# Reshaping a minibinder against ThiS

The starting design is a helical minibinder of 70 residues with no reliably predicted position on its target, the thiamine biosynthesis protein ThiS from an unclassified member of the Parcubacteria group. All structures and effects described here are computed predictions, untested in the laboratory.

Target sequence: MTTAAEPRRESTVRLVVQDQTERVPFTSGLTVAGLLQSKGVVPNGKNTVSVNGEPVRDPRERTVRENDLVVVTPKVANG

Starting design: GPEEEAEEKILRKLLKIYRKEIEEARKNGLDVKVPSFLYNFAENYMSKGYFEIPSMFIKLIKKELEELKQ

Predicted starting complex, target first:
């Protein structure tokens, strides 16, 4: 018998917007776009979104996973 | 200019300090994935001459390390 530890009972993702961080609980299937929308952050041409250090091409197609780090920063090379 | 060079030197010293703290936490078995990604972002922006974003990430690295050590 394999006595697996109970999985973590809460699924959370770490969200960083500018200089603020928070843990956001979520249910399976939440996308990065859905996460950002729930926080009033709309990804547009003025922001870069990364997950675990990798830029996200389409936040609508990337689902969040437990303990993911989602970072939203302003684009710095724009006018 | 000399003011921007002085700011860069301060930020690089802070990044070295937090890099060492991240390594120590890693050796102690802590999950340093989040502060490590923030560190890498800060270094990449420093190499491009952008200092505002690294300053923000340094604050976040500090908070993440403090939470890990709780």
């Amino acid at each position: 018998m394999t006595t697996a530890a109970e999985p973590r009972r809460e699924s959370t993702v770490r969200l960083v917007v500018q200089d603020q961080t928070e843990r956001v609980p979520f249910t399976s299937g939440l996308t990065v776009a859905g996460l950002l929308q729930s926080k009033g952050v709309v990804p547009n041409g003025k922001n870069t979104v990364s997950v675990n250090g990798e830029p996200v091409r389409d936040p609508r197609e990337r689902t969040v996973r437990e303990n993911d780090l989602v970072v939203v920063t302003p684009k710095v090379a724009n006018g | 200019g000399p003011e921007e060079e002085a700011e860069e030197k301060i930020l690089r010293k802070l990044l070295k300090i937090y890099r060492k703290e991240i390594e120590e936490a890693r050796k102690n078995g802590l999950d340093v994935k989040v502060p490590s990604f923030l560190y890498n972002f800060a270094e990449n922006y420093m190499s491009k001459g952008y200092f505002e974003i690294p300053s923000m990430f340094i604050k976040l690295i500090k908070k993440e390390l403090e939470e890990l050590k709780q």

Each mutant is made from the template, meaning the best design so far, and compared with it. Mutations are always in the binder.

## F to M at position 37, E to Q at position 64

Q: What comes of a flexible methionine in helix 2 and an uncharged glutamine in helix 3?

A: The pair is predicted to be deleterious. Neither design has a dependable placement, so contacts cannot explain the result, and neither mutation can be singled out.

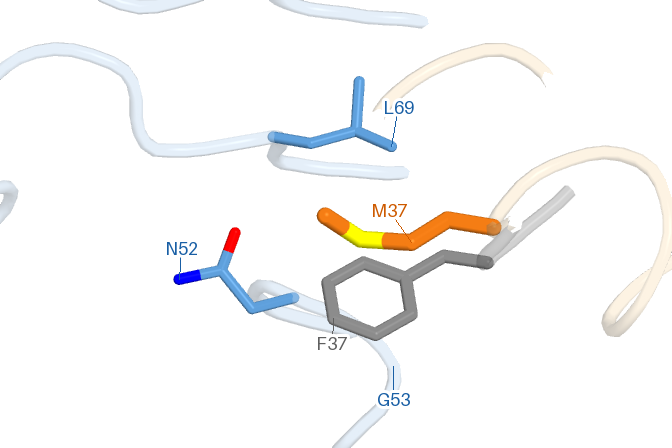
F to M at position 37, with the old side chain gray, the new one orange and target residues N52, G53 and L69 blue. Throughout, dashed lines are the polar contacts of just the one model drawn; the text follows the consensus of the predictions, so the two can differ.

## F to K at position 41

Q: Does it matter if a ring in helix 2 gives way to a positive charge?

A: The mutation is predicted to be neutral, and the template stays. With either residue, the binder's position is too uncertain to assign contacts.

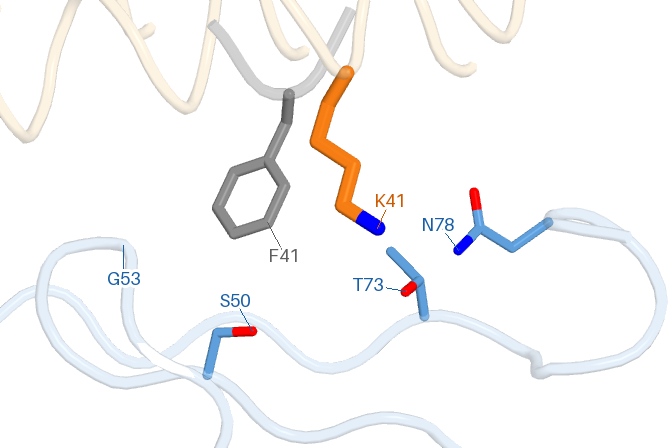
F to K at position 41, with target S50, G53, T73 and N78.

## E to K at position 67

Q: How about reversing a charge near the end of helix 3?

A: The modelled interaction gets weaker. The binder still has no settled placement, so no particular contact accounts for this.

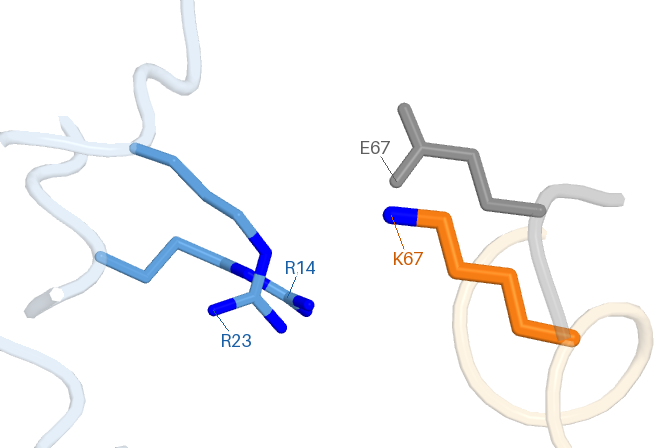
E to K at position 67, with target R14 and R23.

## F to K at position 37

Q: What does lysine alone do at this helix 2 position?

A: This mutant is predicted to bind more weakly, again without a trustworthy structure to show why. The starting design remains the template.

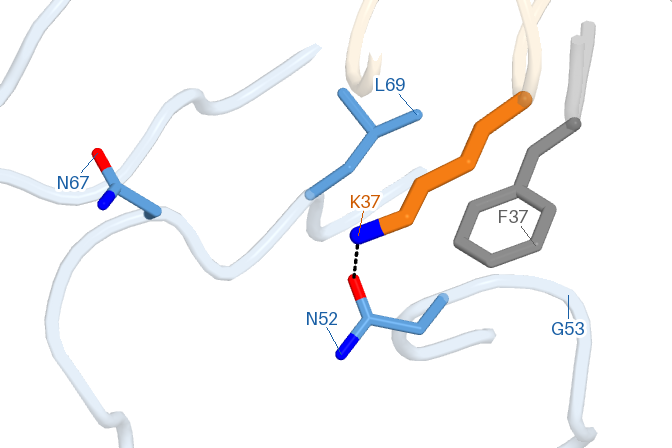
F to K at position 37, with target N52, G53, N67 and L69.

## K to R at position 33, F to I at position 37

Q: What happens when helix 2 takes arginine and isoleucine together?

A: The modelled interaction gets far stronger, and this mutant becomes the template. The binder now adopts a defined position against the target's strands and neighbouring loops. Its R33 hydrogen-bonds to target N52 and the backbone of target N67, while its I37 packs against target N52 and L69. Arginine offers several hydrogen-bond donors and isoleucine a compact, branched surface. Both plausibly help, but this comparison cannot divide the credit.

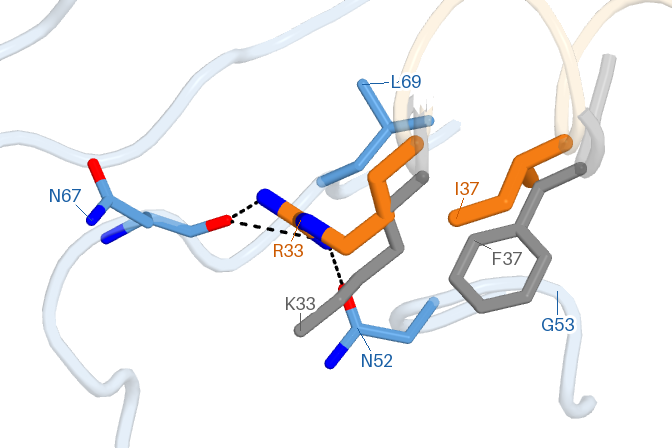
K to R at position 33 and F to I at position 37, with target N52, G53, N67 and L69.

## F to M at position 41, Y to F at position 45

Q: Suppose helix 2 gives up one ring and the hydroxyl of another?

A: The combination is predicted to be neutral and is not kept. Binder M41 retains target G53 and V71 but loses S50. Binder F45 still rests on target V76 without the hydrogen bond to T73, and binder L60 loses target Q20. These lost contacts seem dispensable here.

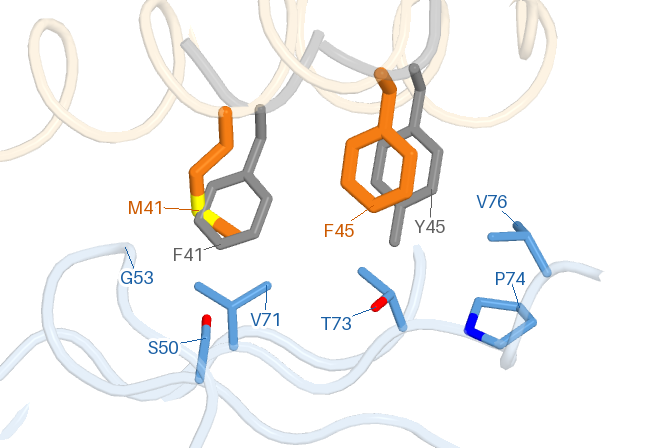
F to M at position 41 and Y to F at position 45, with target S50, G53, V71, T73 and V76.

## E to K at position 64

Q: What follows from turning this helix 3 acid into a base?

A: The mutation is predicted to be strongly deleterious. Binder E64 forms a salt bridge with target R14, whereas the lysine mutant can no longer be placed reliably. Replacing attraction with repulsion is the likely cause.

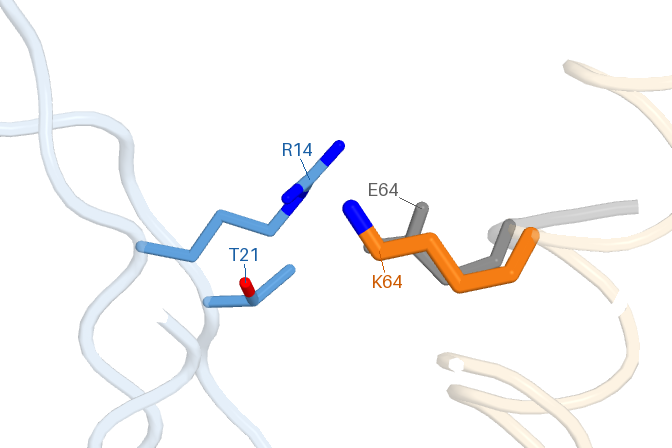
E to K at position 64, with target R14 and T21.

## L to V at position 60

Q: How does a shorter hydrophobic side chain fare in helix 3?

A: The mutant is predicted to bind more tightly and becomes the template. Binder L60 touches target D19, Q20 and T21; valine trades Q20 for the hydrophobic V16. Binder K59 also gains packing against target D19, and binder E64 a hydrogen bond to target T21. The smaller residue may let the helix sit more snugly.

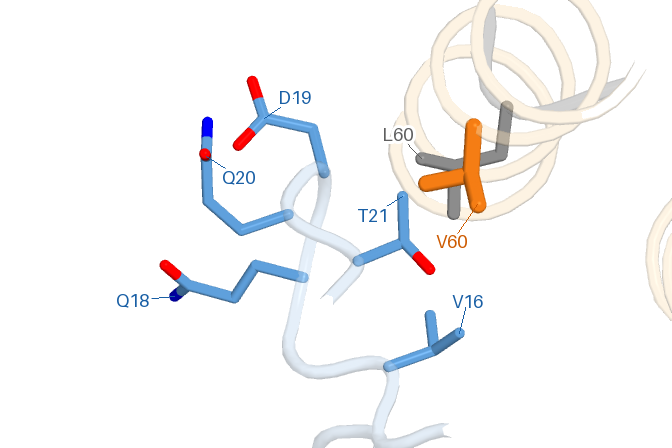
L to V at position 60, with target V16, D19, Q20 and T21.

## Y to S at position 45

Q: What if this helix 2 residue keeps a hydroxyl but has no ring?

A: The modelled interaction weakens. Binder Y45 hydrogen-bonds to target T73 and lies against target V76, while serine makes no lasting contact. Since phenylalanine is tolerated in the earlier pair, the ring probably matters more than the hydroxyl.

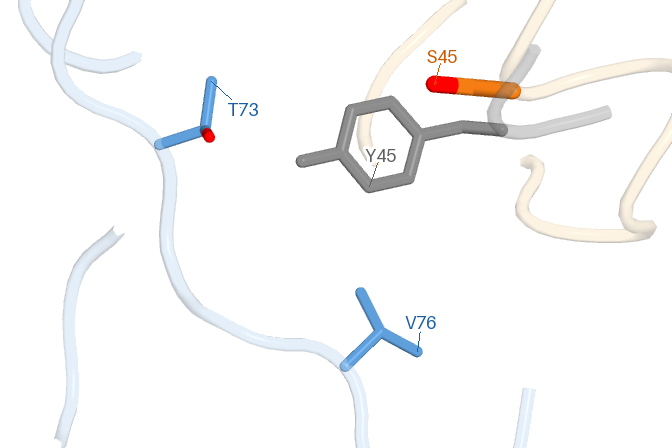
Y to S at position 45, with target T73 and V76.

## K to Y at position 63

Q: Does an aromatic ring in place of this helix 3 lysine make a difference?

A: Predicted binding is essentially unchanged, so the template keeps lysine. Both side chains lean on target T21, and the ring finds no additional partner.

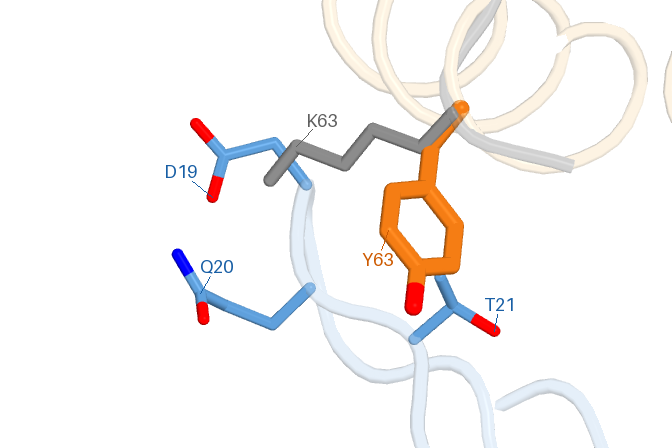
K to Y at position 63, with target D19, Q20 and T21.

## L to Y at position 38

Q: And tyrosine in place of a helix 2 leucine?

A: This mutant is predicted to bind far more weakly. Binder L38 packs against target L69, but with tyrosine the binder loses its defined position. The larger, more polar side chain probably does not fit the space.

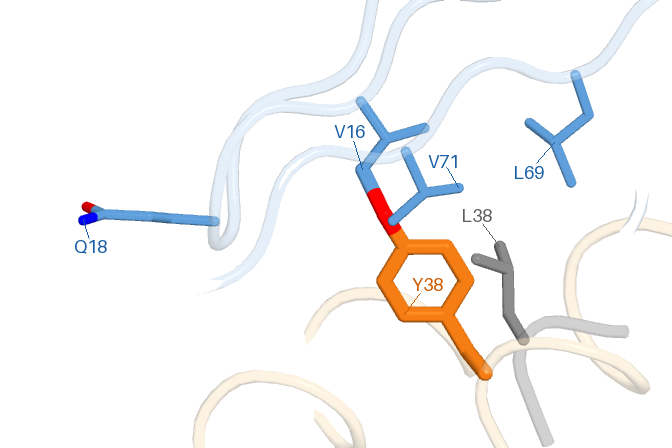
L to Y at position 38, with target V16, Q18, L69 and V71.

## F to L at position 41, V to L at position 60

Q: What do leucines at these sites in helices 2 and 3 bring?

A: Together they are predicted to be deleterious. Binder L41 keeps target V71 but loses S50 and G53. Binder L60 gives up target V16 and T21 for Q20. Binder K59 also loses its packing and salt bridge with target D19, and binder K63 its contact with target T21. Undoing the earlier valine gain could explain this, though position 41 may contribute.

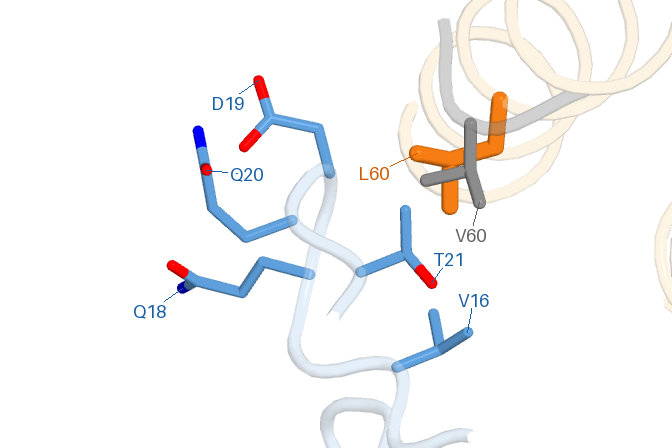
V to L at position 60, with target V16, D19, Q20 and T21.

## I to T at position 37, Y to E at position 50

Q: How does the design respond to threonine in helix 2 and glutamate in the following loop?

A: The modelled interaction gets weaker. Binder T37 keeps target L69 but loses N52, and binder L38 loses its own contact with target L69. Binder E50 still touches target V76 but lacks tyrosine's hydrogen bond to the backbone of target A77. Either mutation could be responsible.

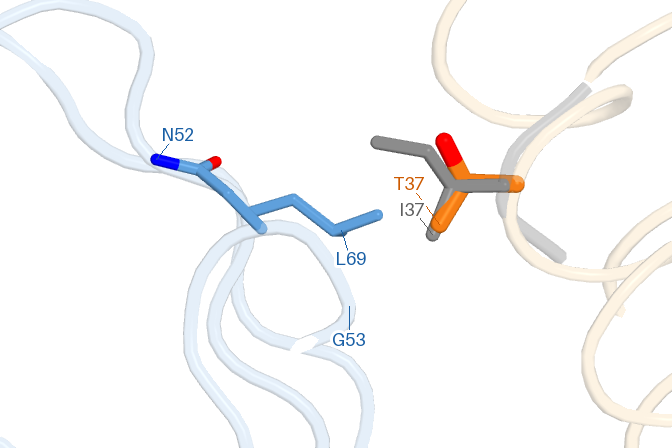
I to T at position 37, with target N52, G53 and L69.

## Y to K at position 50

Q: What if the loop tyrosine alone changes, this time to lysine?

A: The effect is predicted to be neutral, and tyrosine stays. Lysine preserves the packing against target V76 while dropping the backbone hydrogen bond to target A77. That bond therefore seems optional, which casts suspicion on threonine in the previous mutant, although glutamate may behave differently from lysine.

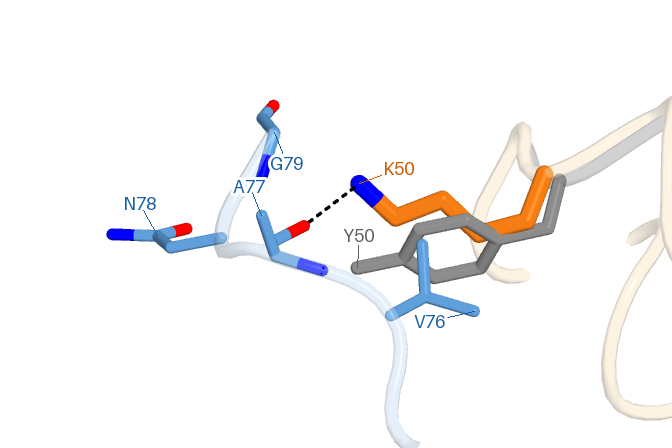
Y to K at position 50, with target V76, A77, N78 and G79.

## I to A at position 37

Q: What happens when this helix 2 side chain becomes a single methyl group?

A: Predicted binding becomes much weaker. Isoleucine packs against target N52 and L69, whereas alanine only grazes L69. New packing of binder R33 on target N67 and binder L38 on target V16 does not compensate. Isoleucine's bulk appears important here.

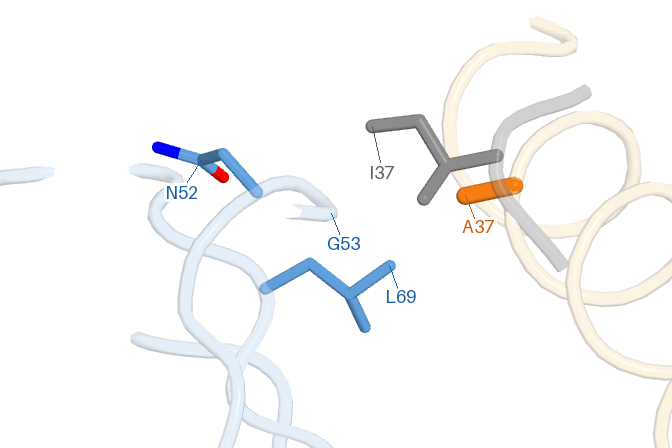
I to A at position 37, with target N52, G53 and L69.

## Y to W at position 50, E to D at position 67

Q: What about a larger ring in the loop and a shorter acid in helix 3?

A: The pair is predicted to be deleterious. Binder W50 keeps target V76 but loses the hydrogen bond to A77. Binder E67 forms a salt bridge with target R23, while aspartate finds no stable partner. Given the tolerance for lysine at position 50, the acid's shorter reach is the likelier cause.

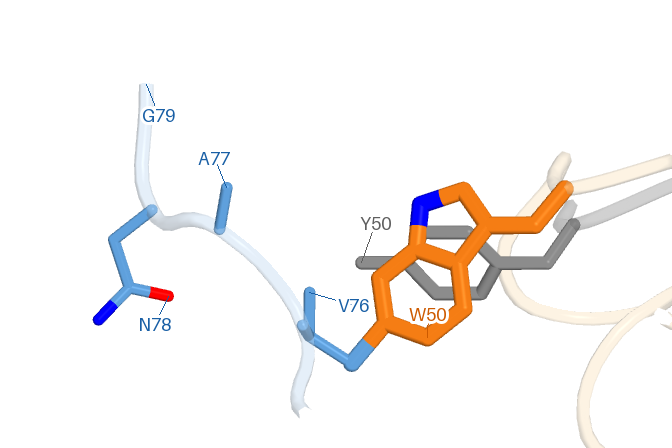
Y to W at position 50, with target V76, A77, N78 and G79.

## Y to W at position 50, M to D at position 56

Q: How does the same tryptophan fare alongside an aspartate early in helix 3?

A: The modelled interaction stays about the same, and neither mutation is kept. Binder W50 again touches target V76 without bonding to A77. Binder D56, like methionine, packs against target Q18 and D19. It also brings a negative charge close to that of D19, and the contacts do not explain why no net penalty appears, unless new packing of binder L38 on target V16 offsets it.

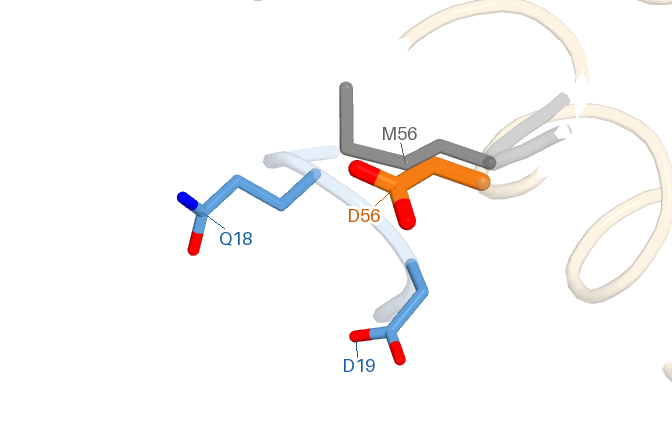
M to D at position 56, with target Q18 and D19.

## M to W at position 56

Q: What does tryptophan do at that helix 3 position?

A: The mutation is predicted to be beneficial and is carried forward. Binder W56 keeps methionine's contacts with target Q18 and D19 and adds P74. Its broad ring probably helps by spanning a target loop and strand, and proline is a common packing partner for aromatic rings.

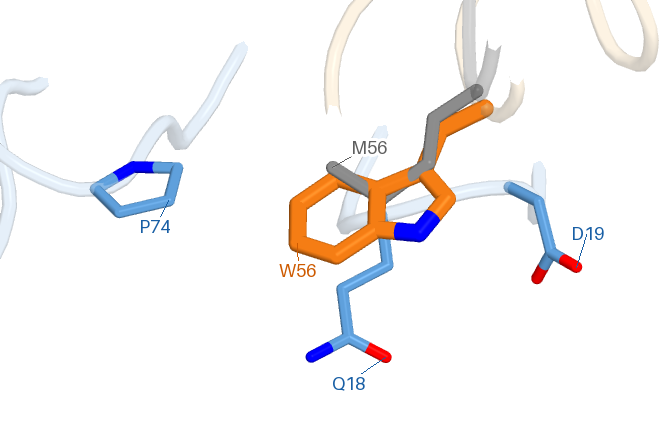
M to W at position 56, with target Q18, D19 and P74.

## The resulting design and what ThiS wants

The best design overall is predicted to bind far more tightly than the start and has a well-defined modelled interface. It carries K to R at position 33, F to I at position 37, M to W at position 56 and L to V at position 60.

Final design: GPEEEAEEKILRKLLKIYRKEIEEARKNGLDVRVPSILYNFAENYMSKGYFEIPSWFIKVIKKELEELKQ

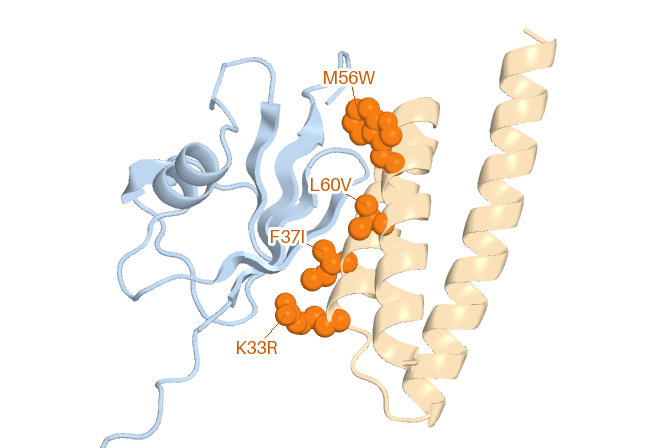
The final complex, with the target pale blue, the binder pale orange and side chains that differ from the start as orange spheres.

On binder helix 2, the predictions favor medium-sized hydrophobic residues, I37 and L38, against target L69. Nearby, binder R33 hydrogen-bonds to target N52 and N67, though its separate contribution is unknown. Binder F41 covers target G53 and V71, and an aromatic ring at position 45 reaches target V76.

On helix 3, they favor a broad W56 extending to target P74 and a small, branched V60 against target V16. Glutamates at binder positions 64 and 67 supply the charge and reach to pair with target R14 and R23. Binder positions 50 and 63 appear more forgiving.

The predictions argue against alanine at position 37, tyrosine at 38, serine at 45, leucine at 60 and lysine at 64 or 67, and probably against shortening the acid at 67.